Q: How does a nanobody grip a surface where exposed hydrophobic side chains lie among charged ones? That is the problem at this site on a RusA family crossover junction endodeoxyribonuclease from Acidaminococcus.

Target: MIEFCVFGKPSGKARPRFRLSGHAYNEKKTKTYEQQVGVEFIQAGGKLMPKGIPVGVEVTAYFQVPKSYTKRRKALCRENLELPLKTPDGDNILKIVCDALNGLAWKDDTQVAEMTVRKRYSKAEAFVRVRIWEVKP

Starting nanobody: QVQLQESGGGLVQAGGSLRLSCAASGTTSRILFNGWYRQAPGKERELVAGITLSGSTNYADSVKSRFTISRDNAKNTVYLQMNSLKPEDTAVYYCAALVAGQSDTWYWGQGTQVTVSS

A: It has to cover the nonpolar patch while giving nearby charges suitable partners. All structures and outcomes here are computed by a model, with no experimental check. Numbering is sequential along each chain, without an antibody scheme.

Q: The first step changes the binder's phenylalanine 33 to valine and serine 54 to alanine. What happens?

A: The modelled interaction gets stronger, and this becomes the working design. In CDR1, Val33 keeps the contact with target Phe7 and adds Cys5. In CDR2, Ala54 trades a hydrogen bond to target Glu40 for packing against it, still touching Gln43. The binder's Gln102 backbone also bonds to target Arg131. Neither substitution can be credited alone.

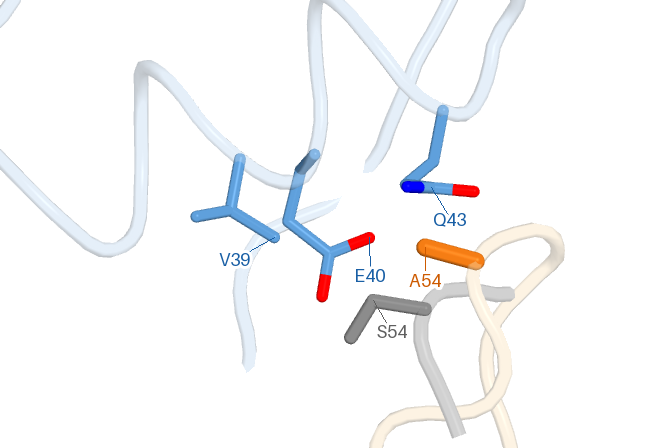
Serine 54 to alanine near Val39, Glu40 and Gln43, with the old side chain gray, the new one orange and target residues blue. Here and below, any dashes link polar atoms that lie close in one sampled model; the discussion ignores those that don't recur across predictions.

Q: What about serine 56 to proline with valine 99 to aspartate?

A: The pair is predicted to destabilize the complex severely, leaving no reliable pose. In the working design, Ser56 hydrogen-bonds to target Glu40, and the Val99 backbone to target Arg129. Proline lacks serine's hydroxyl, but either change could be responsible.

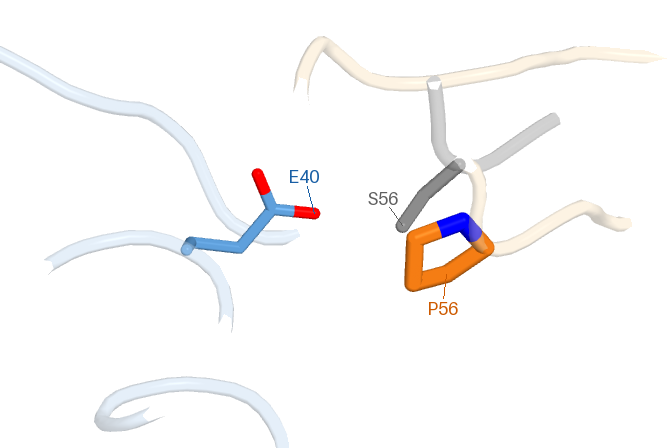
Serine 56 to proline beside target Glu40.

Q: And aspartate 104 to asparagine, in CDR3?

A: The modelled interaction weakens, so Asp104 stays. Asparagine still rests against target Tyr62 but loses the hydrogen bond, plausibly because an amide is a poorer acceptor than a carboxylate.

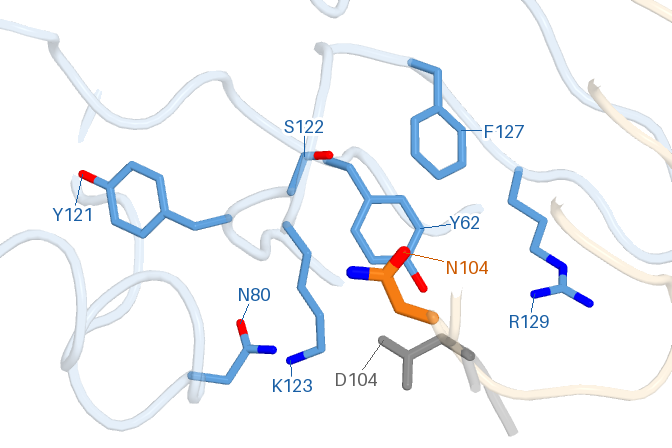
Aspartate 104 to asparagine near target Tyr62, Lys123 and Arg129.

Q: Suppose threonine 52 goes to leucine, serine 56 to proline, serine 103 to aspartate and aspartate 104 to glutamine?

A: That is predicted to diminish binding and is set aside. Leu52 and Pro56 touch target Glu40 without the former hydrogen bonds, and position 103 loses its backbone bond to target Arg129. Asp103 takes over bonding to target Tyr62, while Gln104 bonds to the target backbone at Tyr121 and Lys123. These gains apparently fail to offset the losses.

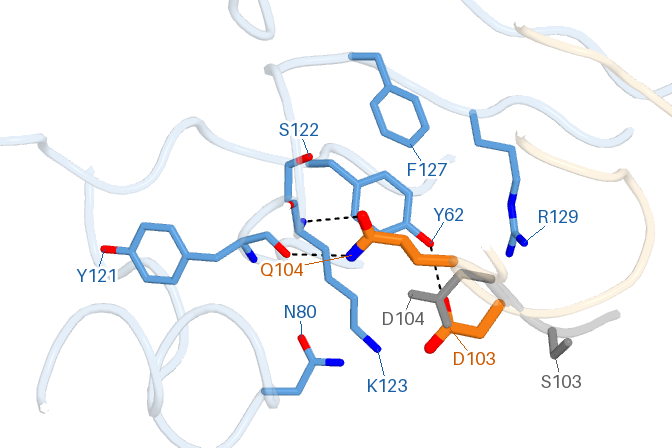
Aspartate 104 to glutamine and serine 103 to aspartate near target Tyr62, Tyr121, Lys123 and Arg129.

Q: How does leucine 32 to isoleucine fare?

A: It is predicted to be deleterious, and Leu32 remains. Both isomers lie against target Glu3 and Cys5, so local contacts don't explain it. Elsewhere, hydrogen bonds from binder Arg30 to target Ala44 and binder Gln102 to target Arg131 disappear; branching nearer the backbone may shift the loop.

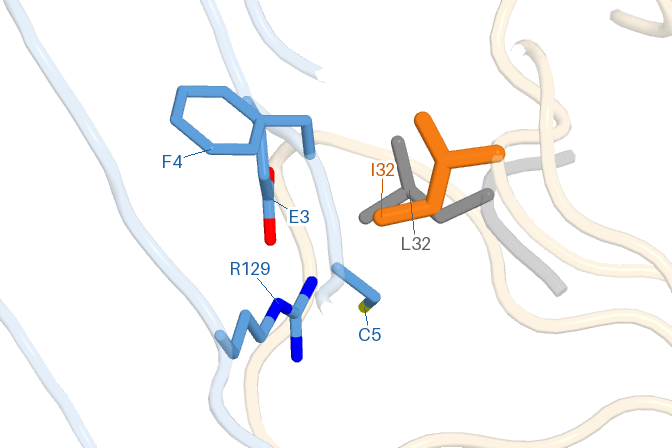
Leucine 32 to isoleucine near target Glu3, Phe4 and Cys5.

Q: What of leucine 32 to valine, alanine 54 to glycine, asparagine 58 to threonine and serine 103 to alanine?

A: The modelled interaction gets much weaker, with no dependable placement. Every side chain shrinks, which may thin the packing of Leu32 on target Cys5, Ala54 on the helix bearing target Glu40, and Asn58 on target Phe7.

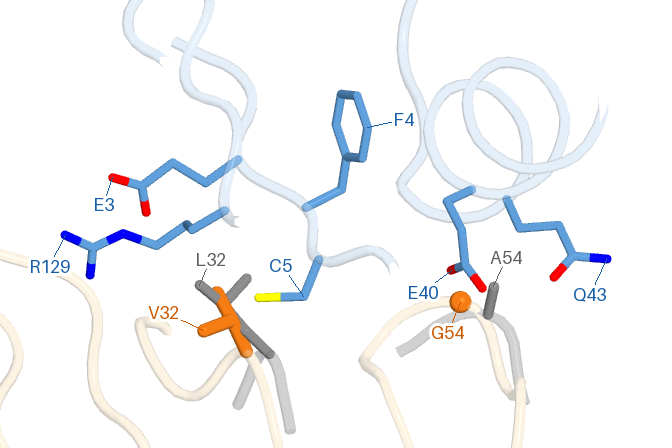
Leucine 32 to valine and alanine 54 to glycine near target Glu3, Cys5, Glu40 and Gln43.

Q: Take arginine 30 to glutamate, glycine 50 to leucine, alanine 54 to leucine and serine 56 to aspartate.

A: Predicted binding falls sharply, and the pose becomes uncertain. Glu30 cannot donate arginine's hydrogen bond to the target's Ala44 backbone, Asp56 would put like charge beside target Glu40, and the leucines may crowd the interface.

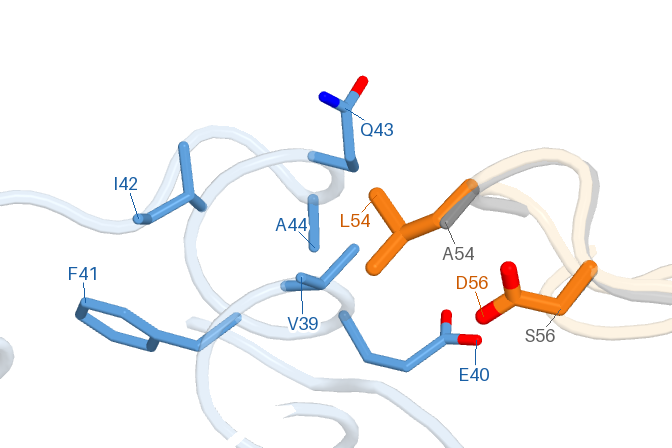
Alanine 54 to leucine and serine 56 to aspartate, overlaid on the earlier pose near target Val39, Glu40 and Gln43.

Q: And leucine 32 to asparagine, isoleucine 51 to phenylalanine, leucine 53 to phenylalanine and asparagine 58 to tyrosine?

A: Together they are predicted to be strongly deleterious; no trustworthy arrangement emerges. Asn32 would make the contact with target Cys5 polar, and the new rings may not fit where CDR2 meets target Phe7 and Ala44.

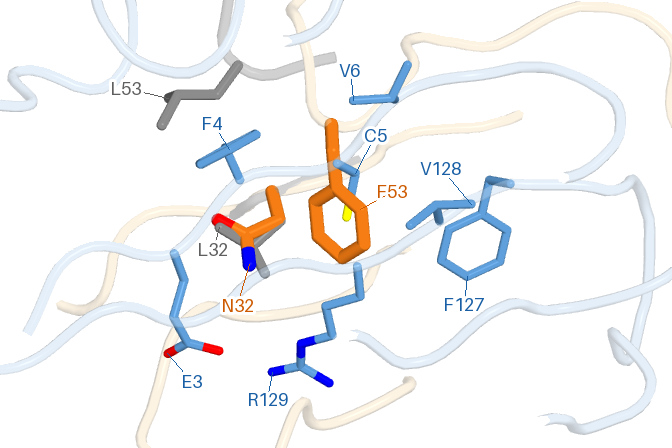
Leucine 32 to asparagine and leucine 53 to phenylalanine, overlaid on the earlier pose near target Glu3, Cys5 and Phe127.

Q: How about valine 33 to tyrosine, isoleucine 51 to methionine, alanine 54 to tryptophan and aspartate 104 to asparagine?

A: The modelled complex is greatly destabilized and has no convincing pose. Asn104 is already unfavorable alone, and large rings may overfill the spaces where Val33 meets target Phe7 and Ala54 meets target Gln43.

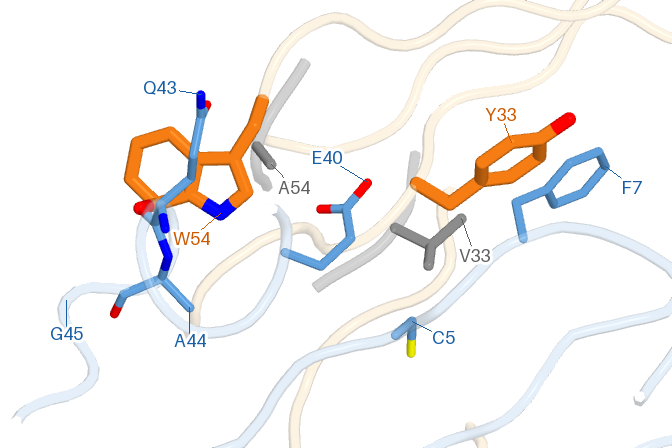
Alanine 54 to tryptophan and valine 33 to tyrosine near target Cys5, Phe7, Glu40 and Gln43.

Q: What does tryptophan 106 to arginine do?

A: It is predicted to boost binding and joins the working design. This CDR3 position exchanges packing on target Phe127 for a salt bridge with target Glu125, which also gains a hydrogen bond from framework Tyr37. Binder Arg30 loses its bond to target Ala44, but the charge pairing seems to outweigh that.

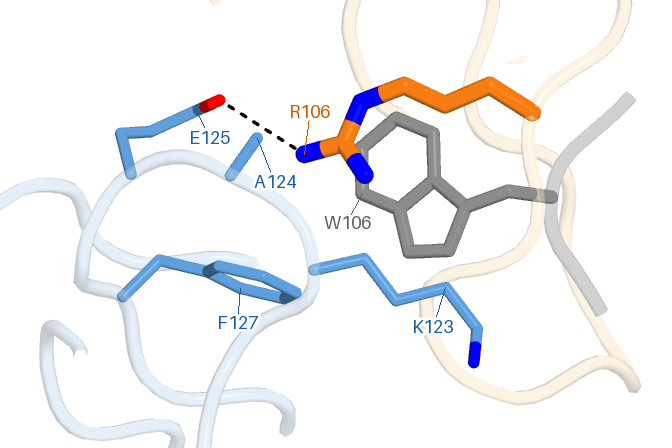
Tryptophan 106 to arginine near target Ala124, Glu125 and Phe127.

Q: Consider leucine 32 to isoleucine, serine 56 to methionine, leucine 98 to glutamate and aspartate 104 to tyrosine.

A: The modelled interaction becomes far weaker, without a credible pose, so the working design stands. Glu98 would place a charge where leucine covers target Phe127, and Tyr104 replaces a carboxylate beside target Lys123. Ile32 is also unfavorable on its own earlier.

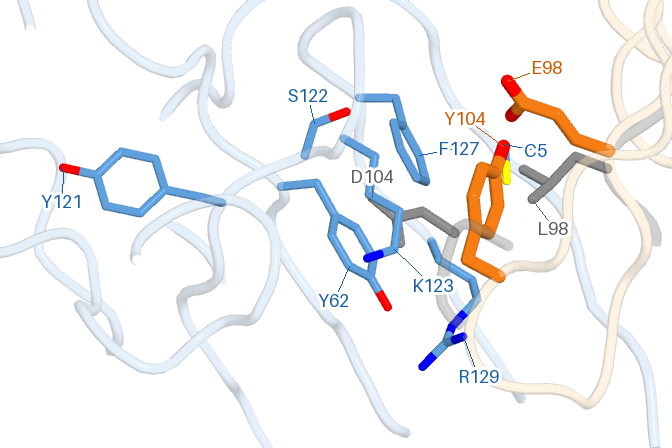
Aspartate 104 to tyrosine and leucine 98 to glutamate near target Tyr62, Lys123 and Phe127.

Q: And leucine 32 to tyrosine, serine 56 to tryptophan, asparagine 58 to tyrosine and alanine 100 to valine?

A: These are predicted to diminish binding greatly and are dropped. With no reliable pose, crowding is only a guess: rings replace smaller residues facing target Cys5, Glu40 and Phe7.

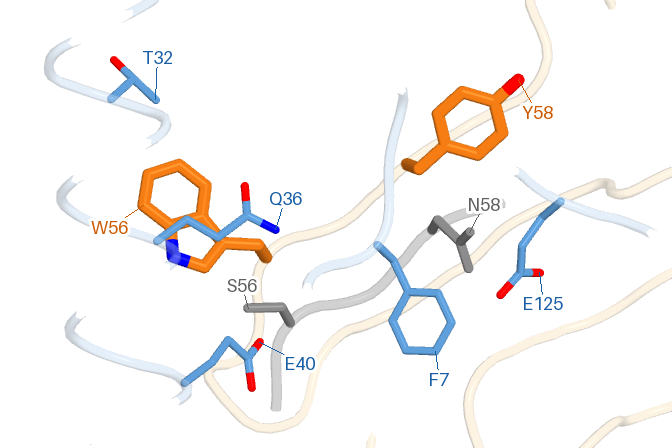
Serine 56 to tryptophan and asparagine 58 to tyrosine near target Phe7, Gln36 and Glu40.

Q: What follows from valine 33 to leucine, serine 56 to isoleucine, asparagine 58 to histidine and threonine 105 to aspartate?

A: The set is predicted to stabilize the complex, and all are carried forward. Leu33 reaches target Phe127 as well as Cys5 and Phe7. Ile56 gives up the bond to target Glu40 to lie against Gln36, and His58 stays on target Phe7. Asp105 turns a glancing contact with target Lys123 into a salt bridge. Fuller packing and charge pairing may both contribute.

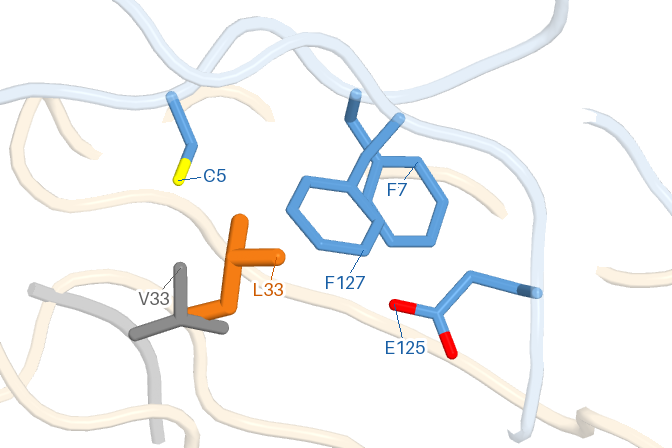
Valine 33 to leucine near target Cys5, Phe7 and Phe127.

Q: What about leucine 98 to isoleucine with aspartate 104 to asparagine?

A: The pair is predicted to be neutral and is not kept. Ile98 adds target Cys5 to its Phe127 contact, while binder Leu33 loses Cys5. Positions 104 and 105 lose their salt bridges to target Lys123, but Asp105 bonds to its backbone and Arg106 to target Ser122, perhaps compensating.

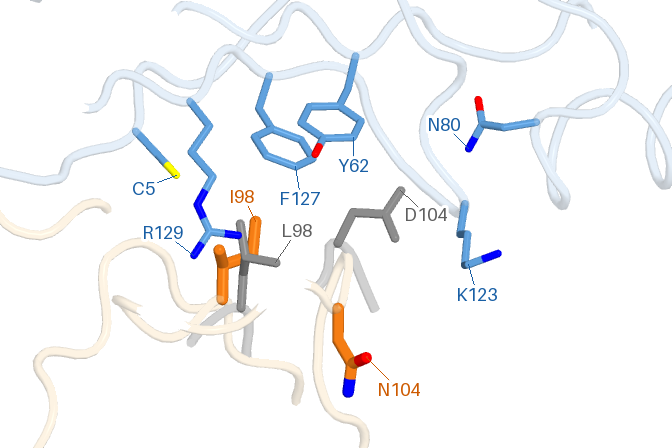
Leucine 98 to isoleucine and aspartate 104 to asparagine near target Cys5, Tyr62, Lys123 and Phe127.

Q: And serine 103 to glycine?

A: Predicted binding is essentially unchanged, so Ser103 stays. Gly103 only grazes target Tyr62 and loses the backbone bond to target Arg129, while binder Asp104 gains packing on target Lys123. That bond seems dispensable here.

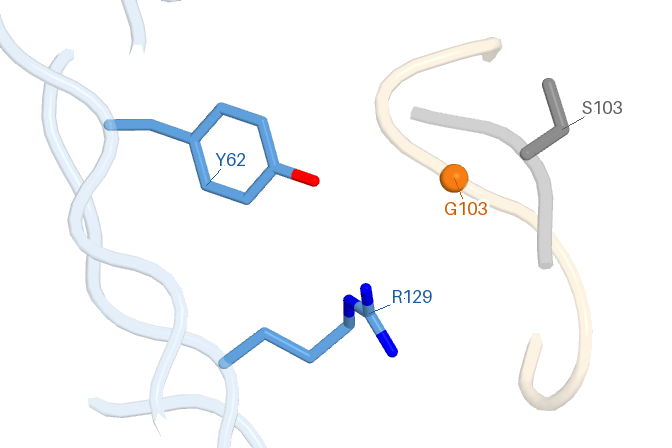
Serine 103 to glycine near target Tyr62 and Arg129.

Q: Which design is best overall?

A: The one with Leu33, Ala54, Ile56, His58, Asp105 and Arg106. Its modelled interaction is far stronger than the start's, and its interface is confidently predicted.

Final nanobody: QVQLQESGGGLVQAGGSLRLSCAASGTTSRILLNGWYRQAPGKERELVAGITLAGITHYADSVKSRFTISRDNAKNTVYLQMNSLKPEDTAVYYCAALVAGQSDDRYWGQGTQVTVSS

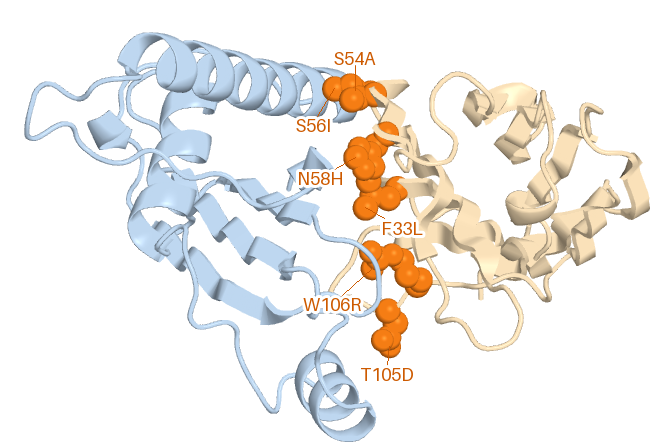
The whole final complex, with the target pale blue, the binder pale orange and side chains that differ from the start as orange spheres.

Q: So what does this target want from a binder?

A: The predictions favor leucines at binder positions 32, 33 and 98, covering target Cys5, Phe7 and Phe127, with His58 alongside Phe7. Against the target helix, they favor Thr52 bonding to Glu40, a small Ala54 and a nonpolar Ile56. In CDR3, aspartates at 104 and 105 complement target Lys123, and arginine beats tryptophan at 106, although it finally rests on target Ala124 without the Glu125 salt bridge. The predictions disfavor isoleucine at 32 and, less certainly because they appear only in combinations, large rings at 32, 54 or 56 and acids at 56, 98 or 99.